# Fitting a minibinder to the repair protein RecO

How can a small protein grip a surface that is oily in the middle and charged around the edges? This site on RecO, a repair protein from the Parcubacteria group, poses that problem. A binder must cover exposed leucine, phenylalanine and methionine side chains while accommodating nearby acids and bases. All structures and outcomes here are computed, and none comes from an experiment.

Target sequence: MRAQGIVIKRIDVGEYNQIIHFYTEHQGKLAILAKSVKKHSSLQAAHLEPFNLVDFRIITSANLPIIASAQSLENFLGIKSNLTKQALGFLLLECFDRLVYENEYDPSLWEWLLRRLHRLEQCSNTVTDLAVVGEEIKSELPVVLGYNRQLNDQELEFLLSSLSARRFASLQFIQSMLE

Starting binder, 74 residues: GKKEKEKQIKELKKKLKKIVKEKLGTKEPEKIADEVFEYFDQDFGEFFVDLGTLTPEDKELLLNTMLKAYLKSQ

This is the structural model for those sequences.
């Protein structure tokens, strides 16, 4: 099976392997085993970094699917090289990791996530411009998650923390950074 | 990997101790620095920051922002 997805997070399994969590264009969230990805000889490691838009092929198995091949289509290097952009990007990834169900397919979530990452990549690195992007994300996030109204900062933090059952550190970090 | 991340975190914590001492004047800057890193522990290395790409200016911003967020939560 071939798919496209954004790398949300990676979890180490043993010495050389990782489980890669994607949000995908057509299958929602997928957890996929990447064998030997941490070996020095691995050609796949750079393609499977968080934020990357990846074109990949999987082999089904009794447990987790296994990555057969992976090629990053877009690496979002602008996000990865700026602390504020990384923080805003990780807010997006943390939300999708913690609040989007694995069985839930929603093409508007895929399109929204990709649009937000492109907007963030292309934004200037000034605090003023990044604060605008941050406010856009905060105002849109409740609607994307299925709420019919805007939430203030306290309501948003309460919502995200309640749904995930723990502190939403990326949100707290961003609020402190952009004040 | 994990060993390199631990080394980077240890180095950042050392820098945070200096910032805490300068900003708060406390007799126990190490205690506060440990509490700050514990507050962010679960998210720090997975979602939050790629430590290998941070400039010195970004490291300073990161540590000051972590301290600010922690103090507001107290």

At the outset, binder helices 3 and 4 lie against the target's hydrophobic L83, F90, F173 and M177, while helix 2 reaches target R167 and Q172. Edits always refer to the binder. Each mutant is made from, and compared with, the working design, meaning the best one so far.

## Along the target's helical face

Problem: Would the K3E/E46L/F47R/P56A mutant be preferred over the starting design for engaging the target?

Solution: No, the starting design is predicted to bind far better. In helix 3, F47 lies against target K9, F90 and E94, while E46 only grazes F90. K3 and P56 have no steady partners. Losing the aromatic ring may matter, but the mutant has no reliable placement, and the four edits cannot be separated.

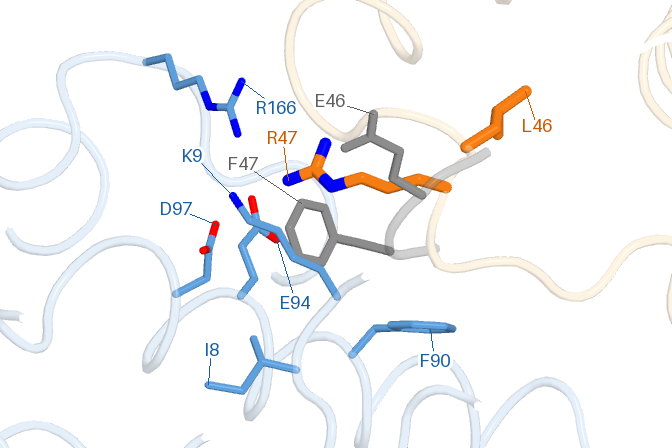
F47R and E46L laid onto the earlier pose near target K9, F90 and E94, with old side chains gray, new ones orange and target residues blue. Here and below, any dashes link polar atoms that lie close in one sampled model; the text goes by what most predictions agree on, which may be fewer bonds.

Problem: Does F48P/D58I/L61N/A69L make the binder stickier?

Solution: No, it is predicted to be much less sticky, with no convincing pose. D58 and L61 both rest on target L83, and L61 also covers M177. F48 and A69 make only glancing contact. Proline could break helix 3, and asparagine is a poor match for an oily patch, so there are several suspects.

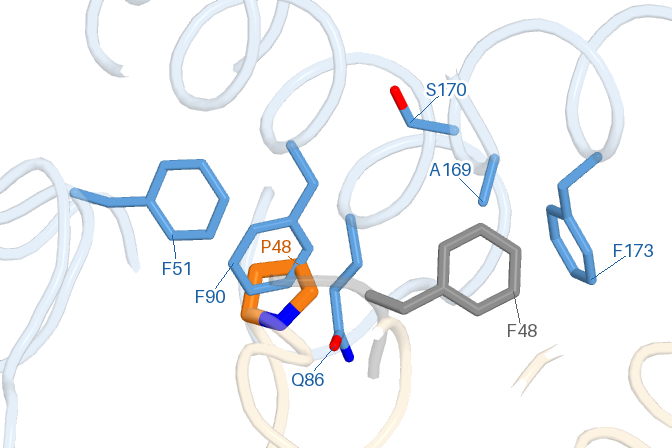
F48P laid onto the earlier pose near target Q86, F90 and F173.

## The edges and helix 4

Problem: Does Y39W/Q42I/V49L/A69G disrupt association with the target?

Solution: No, predicted association is about the same. W39 keeps the tyrosine's packing and backbone hydrogen bond with target R167 but loses Q172, which binder F40 picks up. I42 settles on target A169, while L49 and G69 barely reach the surface. Binder E38 gains a backbone hydrogen bond with R167, and D43 loses its salt bridge to target R166. Gains and losses seem to cancel, and the starting design stays.

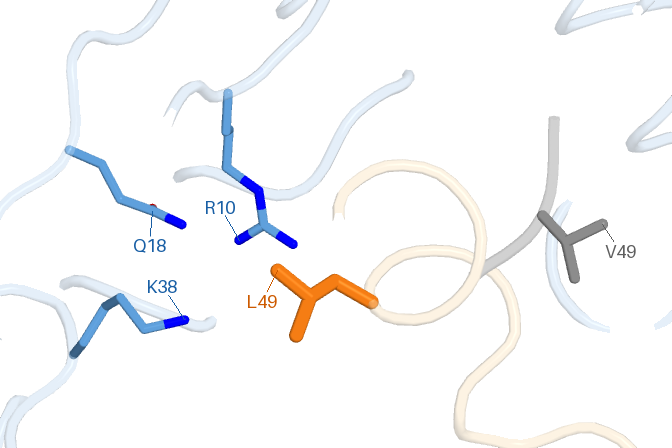
V49L near target R10, Q18 and K38, with the old binder laid onto the new pose.

Problem: Would you expect K68Y to destabilise the complex?

Solution: Yes, the complex is likely destabilised, and severely. From helix 4, K68 forms a salt bridge with target E179 and a hydrogen bond to the backbone of target S176. Tyrosine has no positive charge to offer. This edit alone leaves no dependable pose, suggesting that the lysine helps anchor the helix.

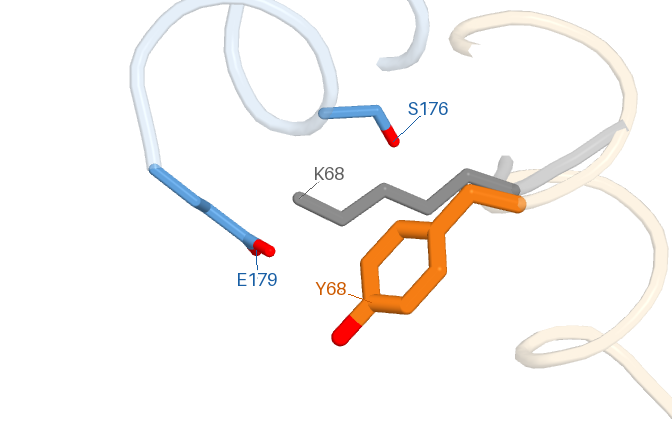
K68Y laid onto the earlier pose beside target S176 and E179.

Problem: Is Y39K/E46V/T65L a poorer binder than the working design?

Solution: Yes, far poorer in prediction, and its position on the target is uncertain. Y39K puts a positive charge where the ring met target R167, and E46V alters a marginal contact. T65 nestles among target F173, S176 and M177, where leucine may be too large. Repulsion and crowding are both plausible.

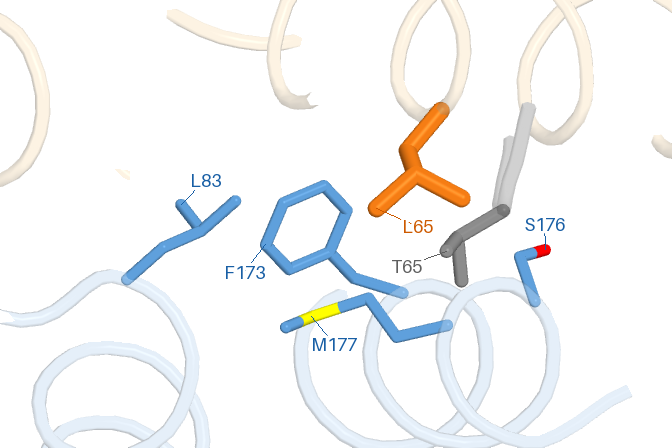
T65L among target L83, F173, S176 and M177.

Problem: Would Y39E/F40L/Q42R be preferred for engaging the target?

Solution: No, neither design is predicted to bind noticeably better, so the working design stays. The pose shifts, and none of the new residues holds a steady contact. Binder D43 loses target R166 and M66 loses F173, while F44 gains target F90 and D58 gains a hydrogen bond to the L83 backbone. The tyrosine's contacts at position 39 appear dispensable.

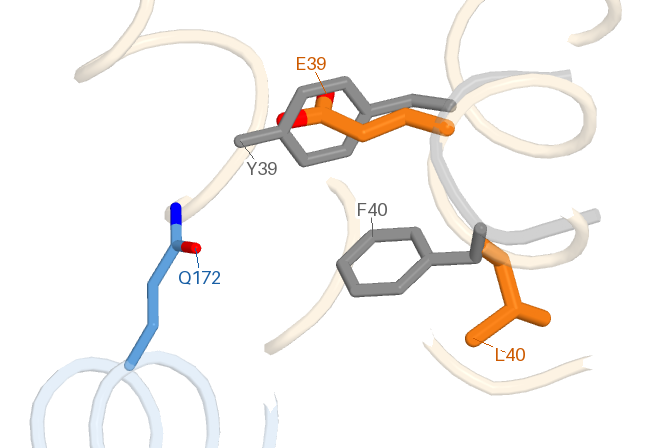
Y39E and F40L near target Q172, with the old binder laid onto the new pose.

Problem: Does Y39W by itself make the binder stickier?

Solution: Yes, it is predicted to be stickier, and it becomes the working design. Yet W39 gives up the contacts with target R167 and Q172 and finds no steady replacement. Binder F48 now packs against target Q86, V49 makes a backbone hydrogen bond with Q86, and L54 meets target N82. The D43 salt bridge and the M66 contact with F173 disappear. The benefit may be indirect, since the tryptophan's own contacts do not explain it.

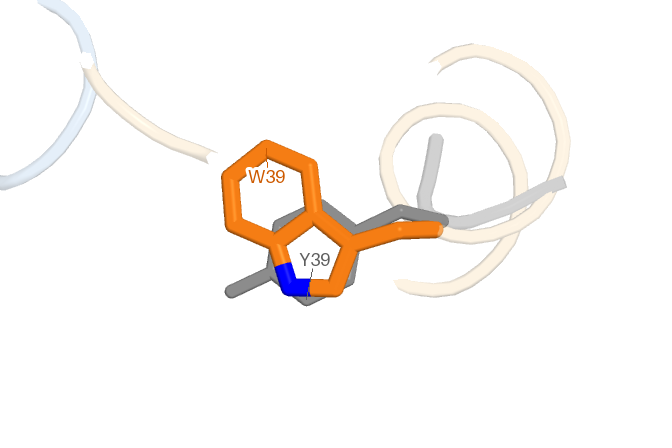
Y39W with the old binder laid onto the new pose, and no target residue close enough to draw.

## The hydrophobic middle

Problem: Does F44A/V49Q/T53I/L54E disrupt association?

Solution: Yes, predicted association is badly disrupted, with no trustworthy pose. F44 covers target A169 and F173, and V49 touches target P50. In the following loop, T53 hydrogen-bonds to the target K80 backbone and L54 lies along target S81, N82 and L83. Removing a ring and a hydroxyl while making two oily positions polar probably weakens several footholds together.

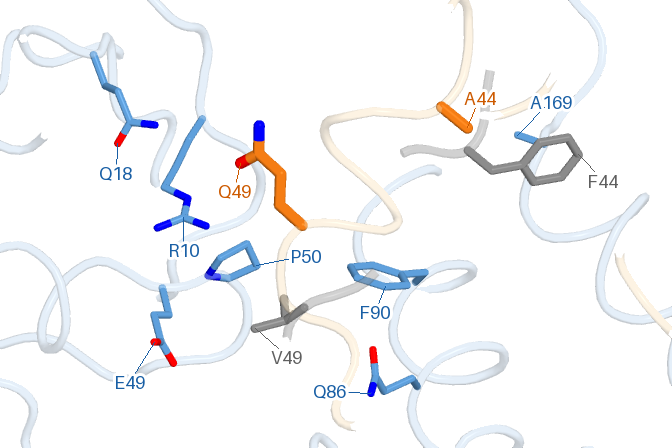
V49Q and F44A laid onto the earlier pose near target P50, Q86, F90 and A169.

Problem: Would you expect T65M to destabilise the complex?

Solution: Yes, a large loss of stability is predicted, and no clear pose survives. Methionine might seem suited to target F173 and M177, but it is longer than threonine and lacks the hydroxyl. Together with the earlier mutant containing T65L, this suggests little spare room where helix 4 meets these residues and S176.

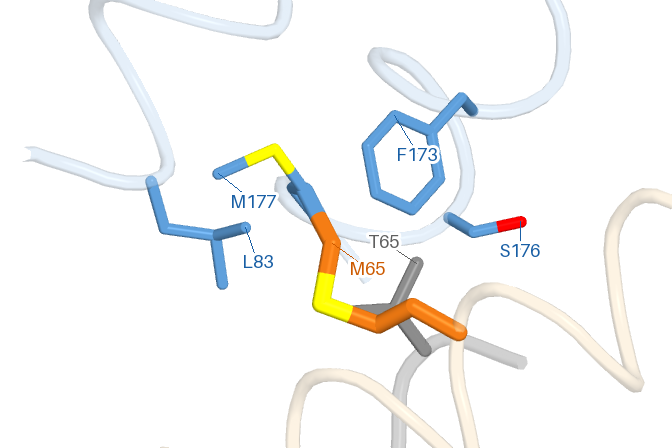
T65M among target L83, F173, S176 and M177.

Problem: Is V49N a poorer binder than the working design?

Solution: Yes, it is predicted to be much poorer. Asparagine keeps neither valine's packing on target P50 nor its backbone hydrogen bond with Q86. The binder shifts, pulling F48 off target L83 and Q86, and F47 off E94. New contacts, including a salt bridge from binder D43 to target R98, apparently cannot compensate. A nonpolar residue here may help seat helix 3.

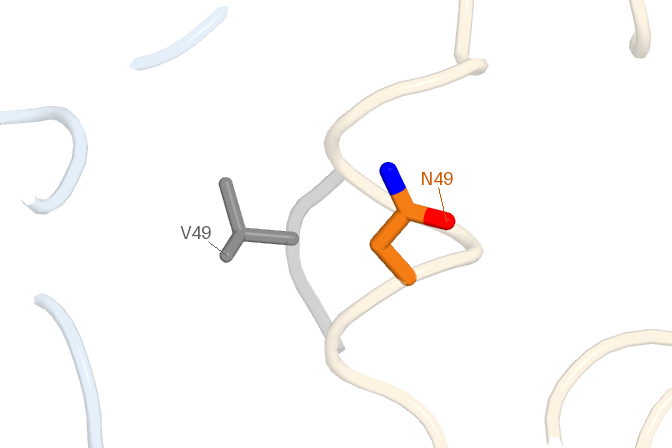
V49N with the old binder laid onto the new pose, and no target residue close enough to draw.

Problem: Would F44Q/L62Y/T65W be preferred for engaging the target?

Solution: No, the working design is predicted to bind far better, and the mutant cannot be placed reliably. All three original residues touch target F173. Glutamine makes that contact more polar, while tyrosine and tryptophan add bulk. T65W fits the crowding explanation, although no edit is isolated.

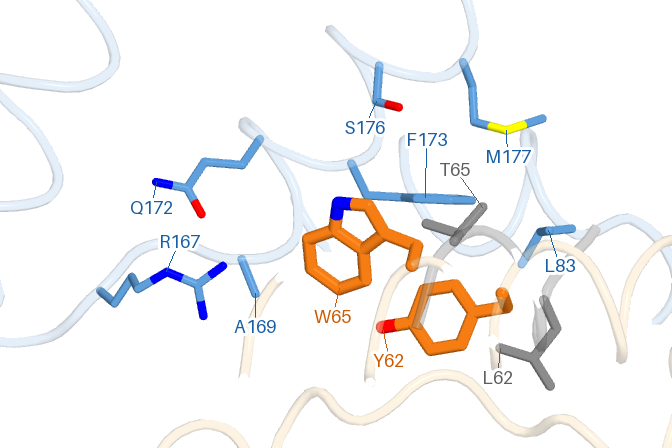
T65W and L62Y near target L83, F173, S176 and M177.

Problem: Does D43I/F47L/D58L/K68L make the binder stickier?

Solution: No, it is predicted to be far less sticky and finds no settled pose. D43 only brushes target A169, but F47 packs against target F90 and E94. D58 and K68 hydrogen-bond to the target backbone at L83 and E179, respectively. Leucine side chains cannot make those bonds, so the added hydrophobicity may come at too high a price.

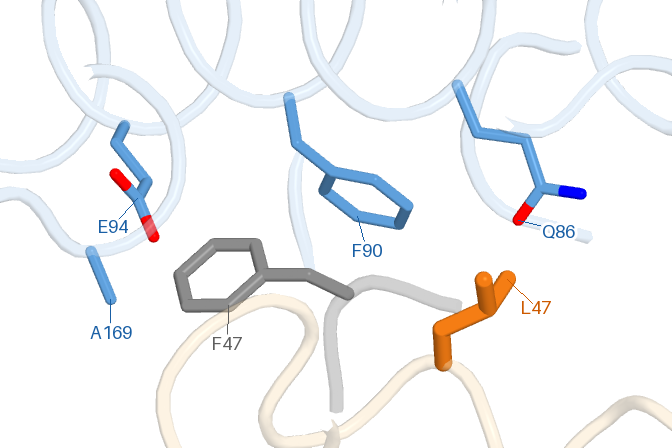
F47L near target Q86, F90 and E94.

## Around target F90 and F173

Problem: Does F44M/L54F/L62Y disrupt association?

Solution: No, predicted association is promoted, and all three edits enter the working design. Flexible M44 spans target F90, S170 and F173. Y62 keeps F173 but leaves L83, and F54 only skims L83. As the pose shifts, binder K5 forms a salt bridge with target D12, though it also nears the like charge of target K38. W39 gains a backbone hydrogen bond with target R167, while F47 loses E94 and F48 loses F90 and F173. The gain may reflect this overall reseating.

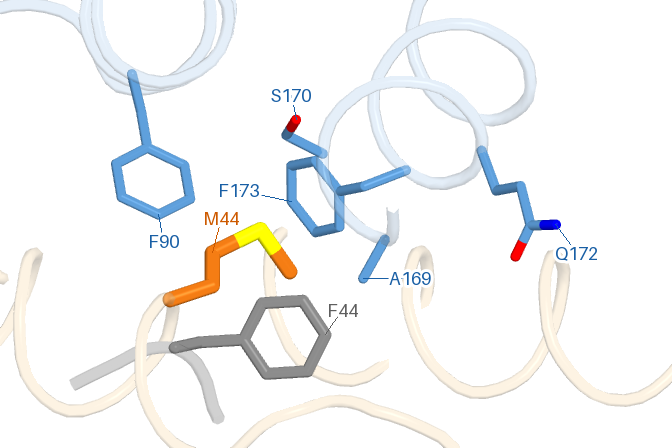
F44M beside target F90, S170 and F173.

Problem: Would you expect E38K/F48Q/D58S/Y62Q to destabilise the complex?

Solution: Yes, it is likely much less stable, with no credible pose. The glutamines replace two rings, F48 against target L83, Q86 and A87, and Y62 against target F173. Serine shortens the reach toward L83, and E38K brings positive charge near target R167. Lost hydrophobic cover is a reasonable explanation, though untested separately.

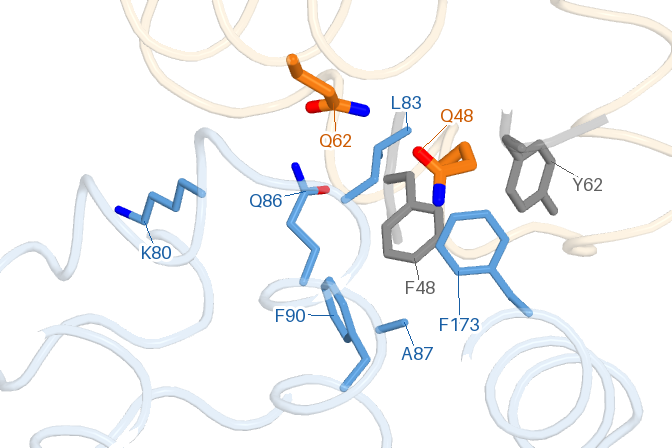
F48Q and Y62Q near target L83, Q86, A87 and F173.

Problem: Is D41G/M44F/F47R/L61K a poorer binder than the working design?

Solution: No, it is predicted to be a far better binder, and all four edits are kept. R47 gives up the phenylalanine's contacts with target P50, F51 and L93, but lies along F90 and E94 and forms a salt bridge with D97. Arginine suits such a boundary, having a nonpolar stem and a charged tip. K61 likewise preserves leucine's packing on target L83 and M177.

The restored F44 covers target S170 and F173, while G41 surrenders salt bridges to target R98 and R166. Binder F48 and L51 now reach F90, and D50 gains a backbone hydrogen bond with target R10. No single edit can take the credit. F47R also appears in the first mutant, so its value may depend on its surroundings.

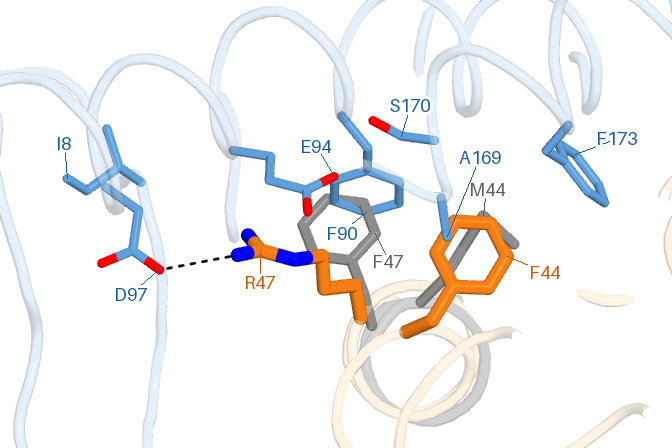
F47R and M44F near target F90, E94, D97, S170 and F173.

Problem: Would F40Y/F48H/K72W be preferred for engaging the target?

Solution: No, the working design is predicted to bind far better, and the mutant's placement is doubtful. F40 sits on target A169 and F173, and F48 fits against target L83, Q86, A87 and F90. Both rings become more polar, while K72W removes a salt bridge to target E179. Any of these could contribute.

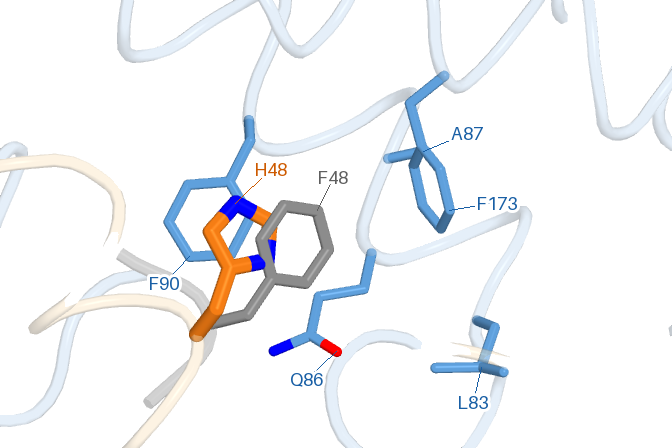
F48H among target L83, Q86, A87 and F90.

## The binder's N-terminus

Problem: Does K2R make the binder stickier?

Solution: No, it is predicted to be about equally sticky, so K2 stays. Both residues make a backbone hydrogen bond with target D12. Exchanging one long, positive side chain for another probably leaves that interaction undisturbed.

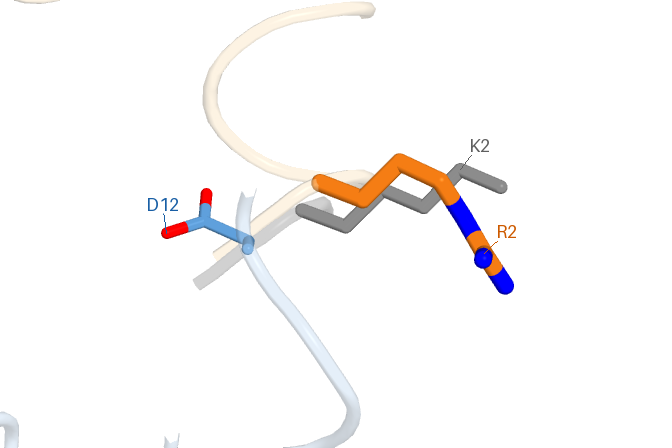
K2R beside target D12.

Problem: Does G1A/F54I/D58S/M66E disrupt association?

Solution: Yes, predicted association is heavily disrupted, leaving no reliable pose. G1 only grazes the target around D12, and F54 hardly meets target L83. D58 does pack against L83, and M66 against target F173. Putting a charged glutamate beside that ring looks costly, though the other edits may share responsibility.

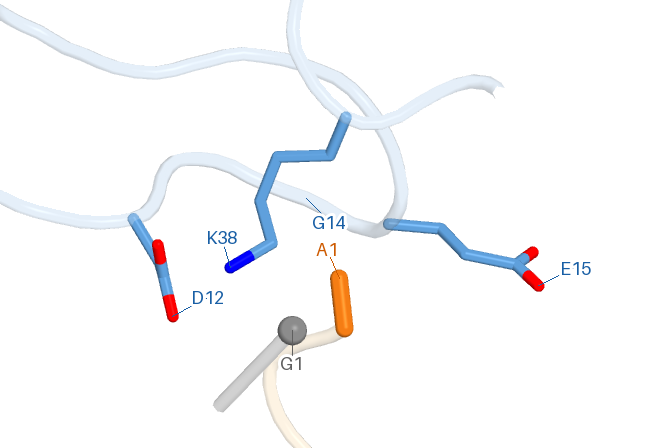
G1A near target D12, G14, E15 and K38.

## What this target wants from a binder

The best design carries Y39W/D41G/F47R/L54F/L61K/L62Y, with position 44 back to phenylalanine. It is predicted to bind far better than the starting design, and its modelled interface is confident.

Final binder: GKKEKEKQIKELKKKLKKIVKEKLGTKEPEKIADEVFEWFGQDFGERFVDLGTFTPEDKEKYLNTMLKAYLKSQ

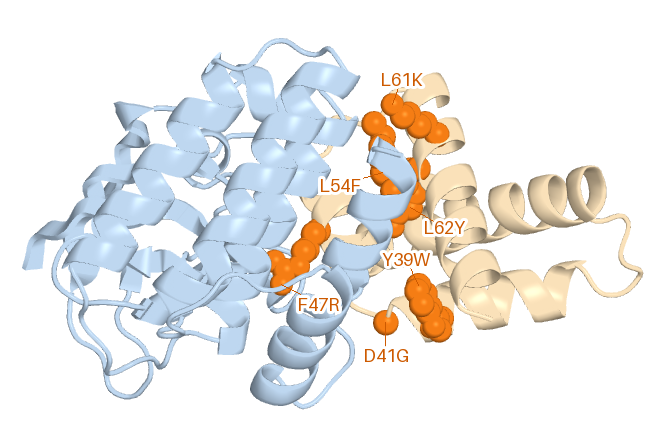
The final complex, with the target pale blue, the binder pale orange and side chains that differ from the start as orange spheres.

The predictions favor a hydrophobic, largely aromatic centre. Binder F40, F44, Y62 and M66 surround target F173, while F48 and L51 cover the region around Q86 and F90. D58 and K61 rest on target L83. Position 65 appears to need a compact residue such as threonine. Valine at 49 and tryptophan at 39 are supported by single edits, although both may act indirectly.

Around that centre, the predictions favor complementary charges. Binder R47 pairs with target D97, K68 and K72 with E179, K5 with D12, D43 with R166, and D50 with R10. Of these, only K68 is tested alone. Long basic side chains can serve at 47 and 61, where their stems still pack.

The computed outcomes argue against enlarging position 65, removing the charge at 68 or putting asparagine at 49. Polar replacements for F48 or M66 also look risky, though that evidence comes only from combined edits.